Client: The target is a TetR/AcrR family transcriptional regulator from Actinomycetes.

Target sequence: MPTASPDARSTSDRGPGRPPVPLERIVSAALRIVDEEGAEALTLRSLAARLKGSTATLYRHFSDRAALIRAVVDQVFGEVELDETLLTQATWDVSLRHVAEAMFATLQAHRNVAPLLLADFPSGPHAVGLRERTLEVLQQRGFEPDEALLTYATLARHVLGFGMQVPRQASLAGPGGAASSVDPTTARGSTARPPGSIDLVEEFRYGLTLMIEGLSNRHESPRSNHDDQAL

Starting nanobody sequence: EVQLVESGGGTVQPGGSLRLSCEVSGTFFFIHKMGWDRQAPGKQRELVATITNYGRPNYADSVKGRFAISRDKDKNTVYLEMNNLKPEDTAVYYCDVLWYRYSDGEFYRSWGQGTQVTVSS

Predicted starting complex, target first:
């Protein structure tokens, strides 16, 4: 199929031989705007200003703000650091915990991304790659394909759900919502958390442990003994 | 859009070796997966090898142990080292790239023009 080259930079202002700004640097600059100034600050104009470039150049590659937001969200998933030793040499439960914890840590490092995760399931290439790697790890350890998919989907949503709540955790000054009795100026209050408050990281890890224990029971299931019947 | 340029094909004797390369160029795209397909005369195109953006290779059974795929992320280039070539490896080899376009948020698949590999007895 003949294809006309659609290179929109046929009249580049750059001198001969100078490389274009790499896409990774553009998206990283956009992520920095979100991290430093919040999601509302990210526009094609503010990004162009940060890069000392023109909005026209960016519009050729990001049709609108939504496209840019998708790239920023996906860059966050591209920053998830996986330890290949934990993925290849540890048992599947350790591997899965590692993936979940790495994803969660990365979302915590980019707290201002939370509003951008609102209703959309991440579907960019980094997020897809992370899913594919995790499915491969599980299937190599005997998970059926459908079970691996459900496992990852459940895990990923657990991580995203808690990751989207990180800004709420930062305002611990508020009450737990329960009417607490008079502040008992007790020694118990000196280092303890206020009654009714929950550390979201502890809650995340508790839920992760429950999921992994449930999966372990399924894979070491009494069903292997149950299937011994005369069929 | 992206442009794919294959090179490295040619004619060799059985047992010989060739190294194919494919350079991907274009503006503001992300390569998700790269690989090679081949099509022998009168046959359907088949997948030969792929490599993910994490560097994990996968091979068709017919070439395992003889072919090695690798990539150079800095140059957006994928290589196929073909060793111990057999007459049945004779085909046109196509670079096969799964890529993501940021402007619309969609995945696309592109193939190169093909490079001929001939293994003659």

Consultant: Every structure and outcome here comes from prediction, and none from measurement.

Client: Numbering sequentially along each chain, what happens when the binder takes tyrosine 100 to methionine and glycine 105 to arginine, both in CDR3?

Consultant: Predicted affinity falls sharply. Tyr100 originally rests against the target's Gly124 and Pro125, while Gly105 grazes its Arg70. The variant cannot be placed reliably. Losing the ring or bringing two arginines together could be responsible, but the effects are not separated.

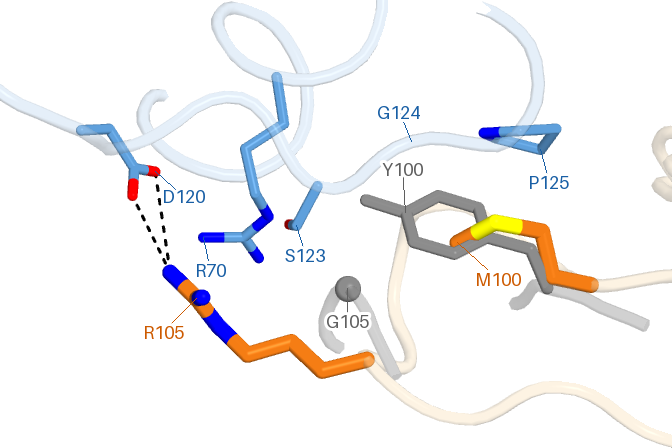
Tyrosine 100 to methionine and glycine 105 to arginine near target Arg70, Gly124 and Pro125, with old side chains gray, new ones orange and target residues blue. These views use one predicted model apiece and draw its polar contacts as dashes; the discussion ignores those that don't recur across predictions.

Client: What about lysine 33 to arginine, in CDR1?

Consultant: Predicted affinity is essentially unchanged, so the starting design remains the baseline. Lys33 only brushes target Glu132, and arginine keeps the charge without finding a consistent partner.

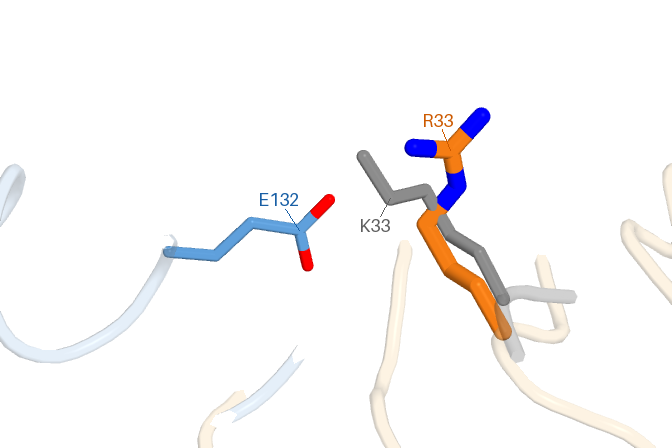
Lysine 33 to arginine, with target Glu132.

Client: And tyrosine 102 to phenylalanine, in CDR3?

Consultant: The calculation strongly disfavors it. Tyr102 lies against target Leu23 and Ala71, whereas the variant has no dependable binding geometry. Only the hydroxyl is removed, which suggests a polar role, although the starting contacts show no hydrogen bond to explain it.

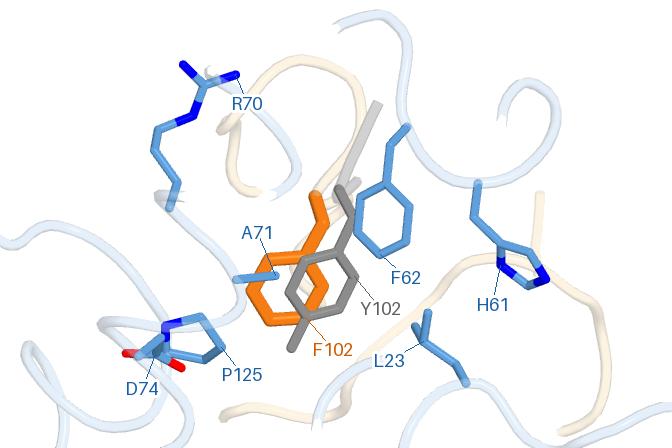
Tyrosine 102 to phenylalanine among target Leu23, Arg70, Ala71 and Asp74.

Client: How about phenylalanine 29 to valine in CDR1, with phenylalanine 107 to leucine in CDR3?

Consultant: The pair is predicted to destabilize the complex greatly. Phe29 hardly reaches target Leu23, but Phe107 covers target Pro125 and Val128. No convincing arrangement emerges for the variant. Leucine may cover that patch less well than a flat ring, though either substitution could contribute.

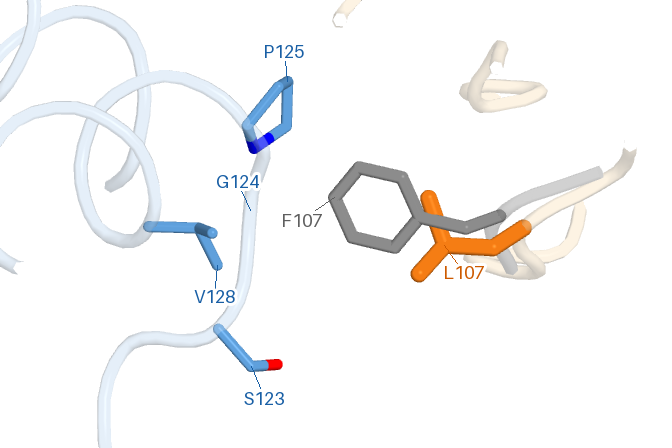
Phenylalanine 107 to leucine, overlaid on the baseline pose beside target Pro125 and Val128.

Client: What does tyrosine 102 to threonine do alongside phenylalanine 107 to asparagine?

Consultant: Predicted affinity drops steeply. Small polar groups replace the rings that meet the target's Leu23, Ala71, Pro125 and Val128, and the binder's placement becomes uncertain. Lost hydrophobic packing is a plausible cause.

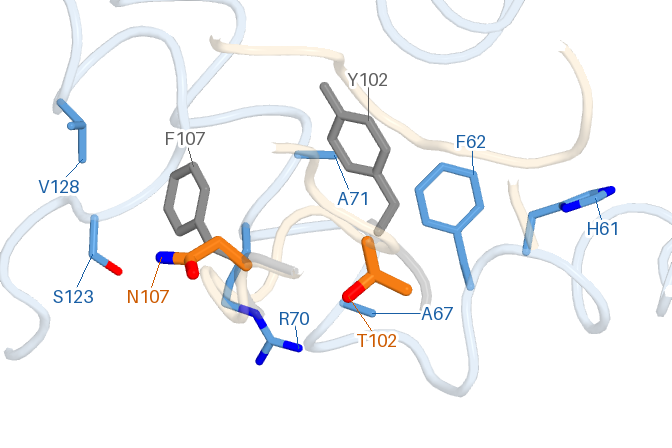
Tyrosine 102 to threonine and phenylalanine 107 to asparagine, overlaid on the baseline pose near target Arg70, Ala71 and Val128.

Client: And histidine 32 to tyrosine, in CDR1?

Consultant: The calculation has no real preference, and the baseline stands. His32 contacts target Val128 and hydrogen-bonds to Glu132. Tyrosine gives up that bond but spreads across target Pro125, Val128 and Gly129, so broader packing may offset the loss.

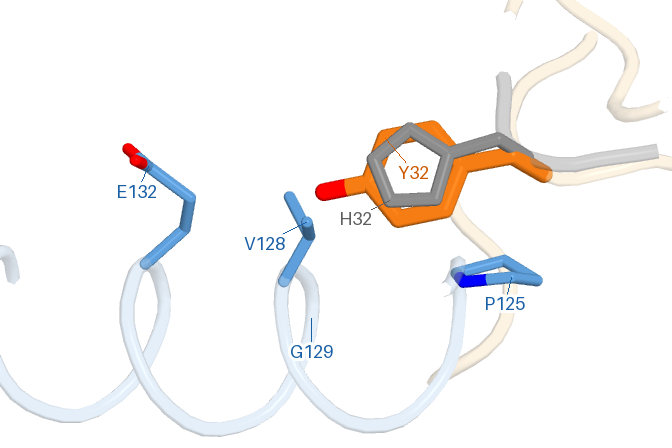
Histidine 32 to tyrosine beside target Pro125, Val128, Gly129 and Glu132.

Client: What about tyrosine 54 to glutamine in CDR2, plus tyrosine 100 to lysine?

Consultant: This variant is heavily disfavored by the calculation. Tyr54 normally sits on target Gly129, and Tyr100 on target Gly124 and Pro125. Glycine leaves backbone exposed for a ring to lie against. With both rings gone, there is no trustworthy pose from which to read new contacts.

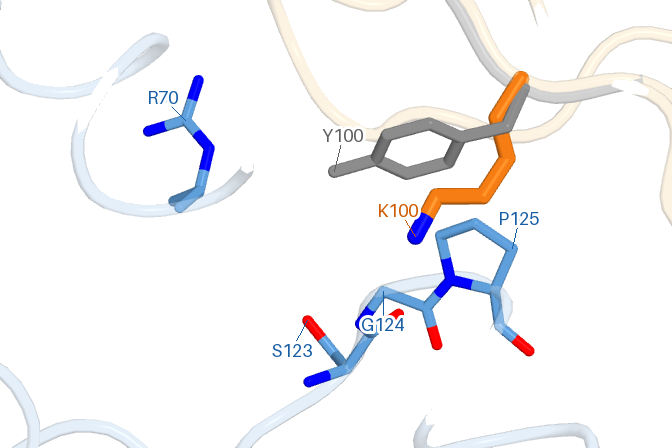
Tyrosine 100 to lysine from the paired variant, overlaid on the baseline pose near target Gly124 and Pro125.

Client: And tyrosine 100 to lysine alone?

Consultant: Predicted affinity again falls far below the baseline. This substitution is enough to unsettle the pose, without any change at position 54. Together with the methionine variant, it suggests that target Gly124 and Pro125 suit a ring better than a flexible chain.

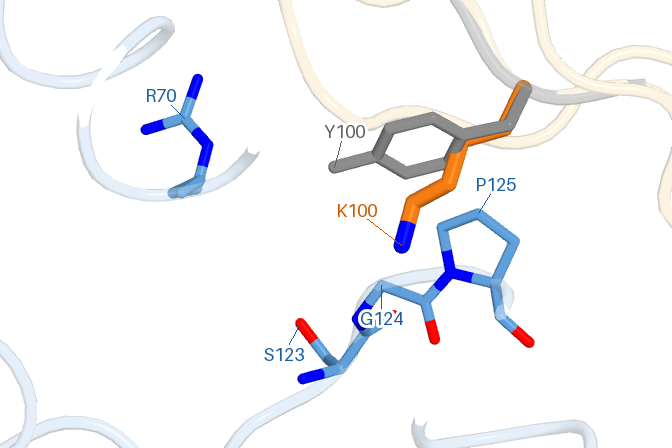
Tyrosine 100 to lysine alone, overlaid on the baseline pose near target Arg70, Gly124 and Pro125.

Client: How do histidine 32 to isoleucine and tyrosine 54 to tryptophan fare?

Consultant: They are predicted to destabilize the complex severely. The original residues meet target Val128, Gly129 and Glu132, but the variant finds no reliable fit. Isoleucine cannot keep histidine's hydrogen bond, and tryptophan may be too bulky over Gly129; neither is examined alone.

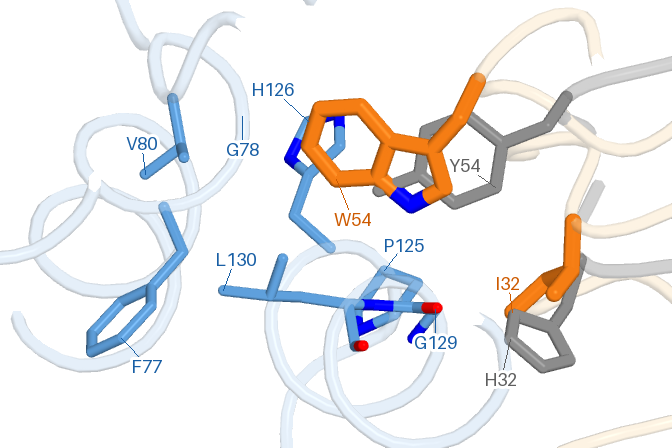
Histidine 32 to isoleucine and tyrosine 54 to tryptophan near target Pro125, His126, Gly129 and Leu130.

Client: What about threonine 27 to glutamate in CDR1, with arginine 56 to tyrosine in CDR2?

Consultant: Predicted affinity holds about level, so neither is kept. Thr27 has no lasting partner, while Glu27 forms a salt bridge with target Arg60. Arg56 pairs with target Glu84 and Glu136 but sits against the like-charged Arg133; Tyr56 instead leans on Glu136 and hydrogen-bonds to Gln140. Elsewhere, binder Tyr54 gains target Leu130, and binder Phe28 loses target Ile26. The gains and losses seem to cancel.

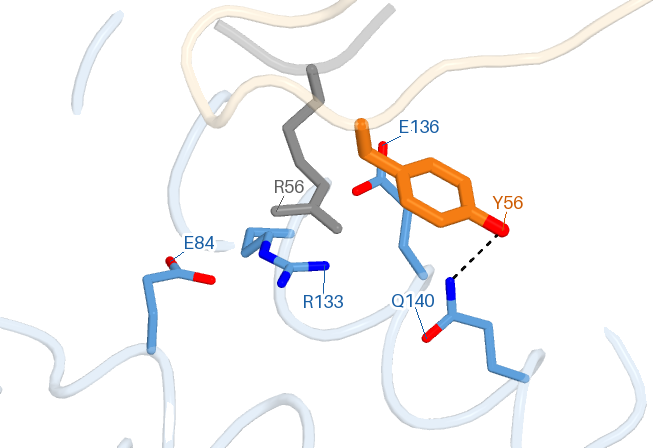
Arginine 56 to tyrosine among target Glu84, Arg133, Glu136 and Gln140.

Client: And phenylalanine 29 to methionine with histidine 32 to leucine?

Consultant: Predicted affinity falls. Position 29 stays at the fringe of target Leu23. Leu32 loses the hydrogen bond to target Glu132 and only skims Pro125, Val128 and Gly129, while binder Arg56 stops packing against target Arg133. Leucine apparently lacks tyrosine's compensating contact, though methionine may share the blame.

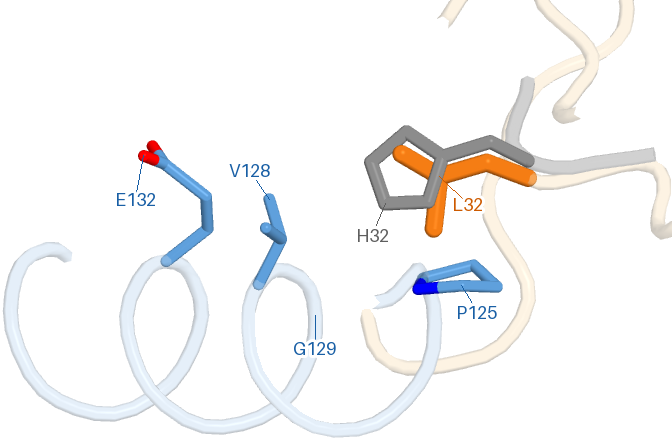
Histidine 32 to leucine beside target Pro125, Val128, Gly129 and Glu132.

Client: In CDR3, what follows from serine 103 to asparagine and aspartate 104 to proline?

Consultant: The calculation disfavors them by a wide margin. Ser103 uses its backbone to hydrogen-bond with target His61 and Ser63, while Asp104 is only marginally in touch with target Arg70. The variant's docking is unresolved. Proline restricts the backbone and may distort this stretch of loop.

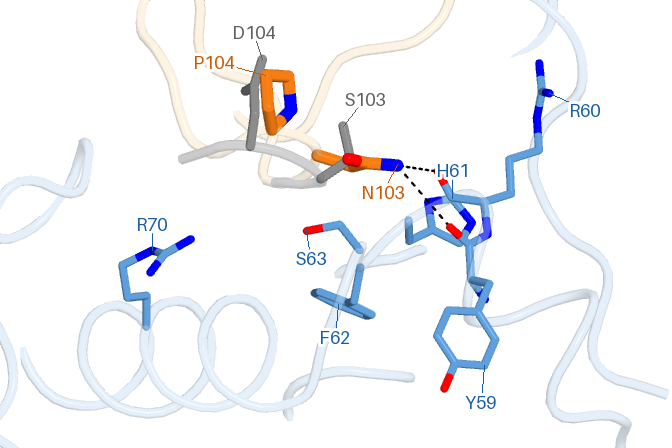
Serine 103 to asparagine and aspartate 104 to proline near target His61, Ser63 and Arg70.

Client: What about glycine 105 to aspartate?

Consultant: Predicted affinity rises, and this variant becomes the baseline. Where glycine scarcely meets target Arg70, Asp105 rests against it and hydrogen-bonds to target Ser123. A negative group plausibly suits that positive neighbor, consistent with the earlier arginine variant. Binder Tyr102 also gains packing and a backbone hydrogen bond with Arg70, plus a hydrogen bond to target Asp74, although binder Phe28 loses target Leu23 and Ile26.

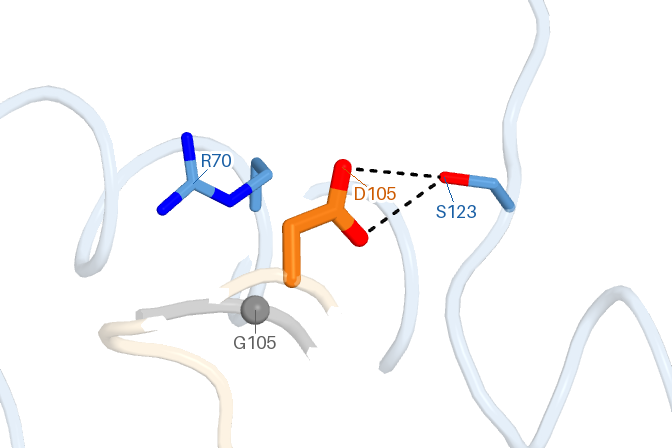
Glycine 105 to aspartate beside target Arg70 and Ser123.

Client: And asparagine 53 to aspartate with asparagine 58 to lysine, in CDR2?

Consultant: Together they are predicted to stabilize the complex, and both join the baseline. Position 53 makes no persistent target contact before or after. Position 58, previously unengaged, now forms a salt bridge with target Glu136. Binder Tyr54 adds packing and a hydrogen bond with target Glu132, while binder Arg56 loses its packing against target Arg133. The new charge pair is a likely contributor, but is not isolated.

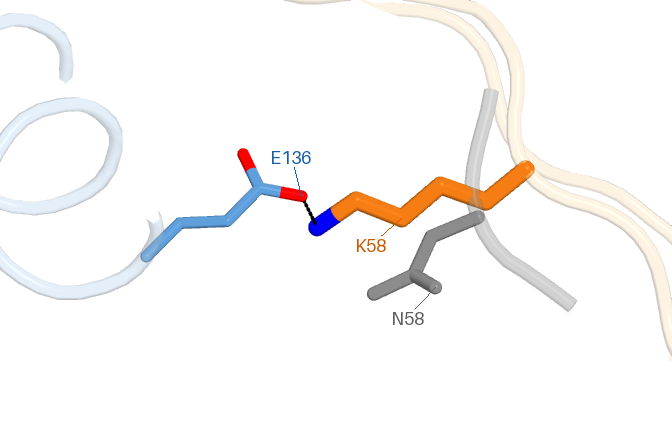
Asparagine 58 to lysine, with target Glu136.

Client: How does serine 103 to asparagine fare with aspartate 104 to threonine?

Consultant: Predicted affinity barely moves, so the baseline stays. Ser103 now hydrogen-bonds with target His61, Ser63 and Arg70. Asn103 keeps those partners and adds target Phe62, while Thr104 loses aspartate's slight contact with Arg70. The extra contacts bring no evident benefit, but this tolerance points toward proline as the earlier problem.

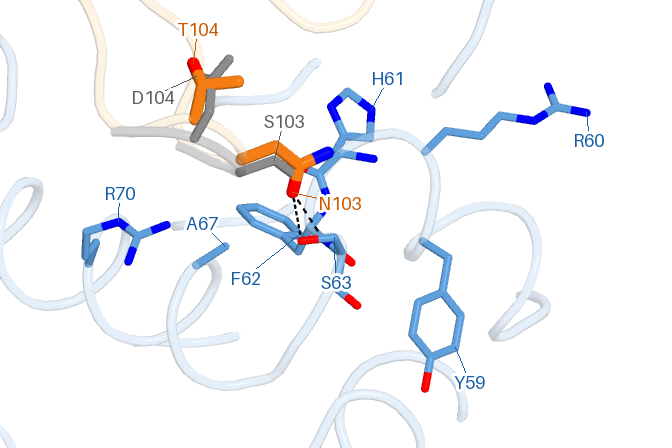
Serine 103 to asparagine and aspartate 104 to threonine near target His61, Phe62, Ser63 and Arg70.

Client: What about phenylalanine 28 to threonine and histidine 32 to phenylalanine, in CDR1?

Consultant: The calculation favors the pair, and both are carried forward. Thr28 keeps phenylalanine's contacts with target Arg60 and His61. In the baseline, His32 lies on target Pro125 and Val128 and hydrogen-bonds to the Pro125 backbone; Phe32 gives up the bond and extends the packing to Gly129. Binder Tyr54 gains contact with target Arg133 but loses its hydrogen bond to Glu132. A nonpolar ring may suit this patch, yet tyrosine reaches the same residues without a gain, and Thr28 could contribute.

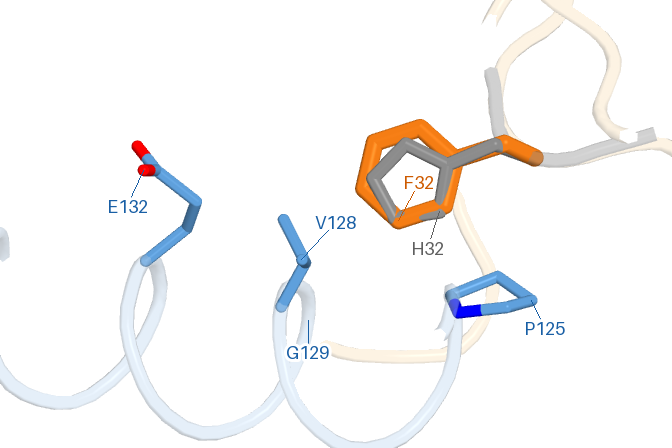
Histidine 32 to phenylalanine beside target Pro125, Val128, Gly129 and Glu132.

Client: Which design comes out best overall?

Consultant: That last variant, whose predicted affinity is far above the start and whose interface is modelled with confidence. It carries Thr28, Phe32, Asp53, Lys58 and Asp105.

Final sequence: EVQLVESGGGTVQPGGSLRLSCEVSGTTFFIFKMGWDRQAPGKQRELVATITDYGRPKYADSVKGRFAISRDKDKNTVYLEMNNLKPEDTAVYYCDVLWYRYSDDEFYRSWGQGTQVTVSS

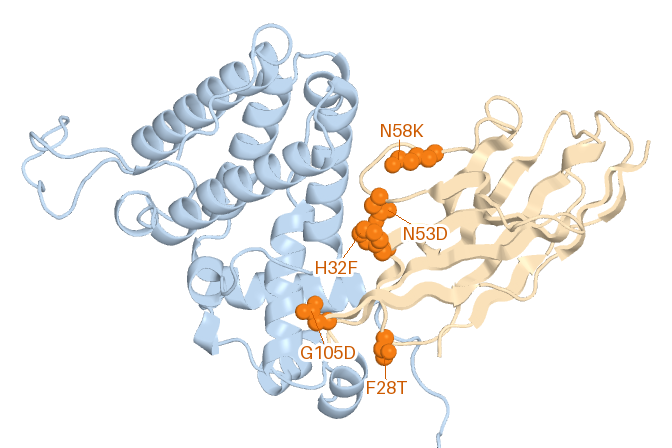
The whole final complex, with the target pale blue, the binder pale orange and side chains that differ from the start as orange spheres.

Client: So what does this target want from a binder?

Consultant: The predictions favor aromatic rings over the target's stretch from Gly124 to Gly129, supplied by binder Phe30, Phe32, Tyr54, Tyr100 and Phe107. They also favor tyrosine at binder position 102, hydroxyl included, beside target Arg70 and Asp74. Single substitutions make the clearest case for keeping Tyr100 and Tyr102.

Around those rings, they favor complementary charges: aspartate at 105 near target Arg70 and, on paired evidence, lysine at 58 facing target Glu136. Serine or asparagine at 103 can hydrogen-bond to the target backbone at His61 and Ser63, and position 28 needs no ring.

The calculation argues against lysine at 100 and phenylalanine at 102. Less certainly, because the substitutions come in pairs, it also argues against aliphatic residues at 32, losing the ring at 107, proline at 104 and arginine at 105.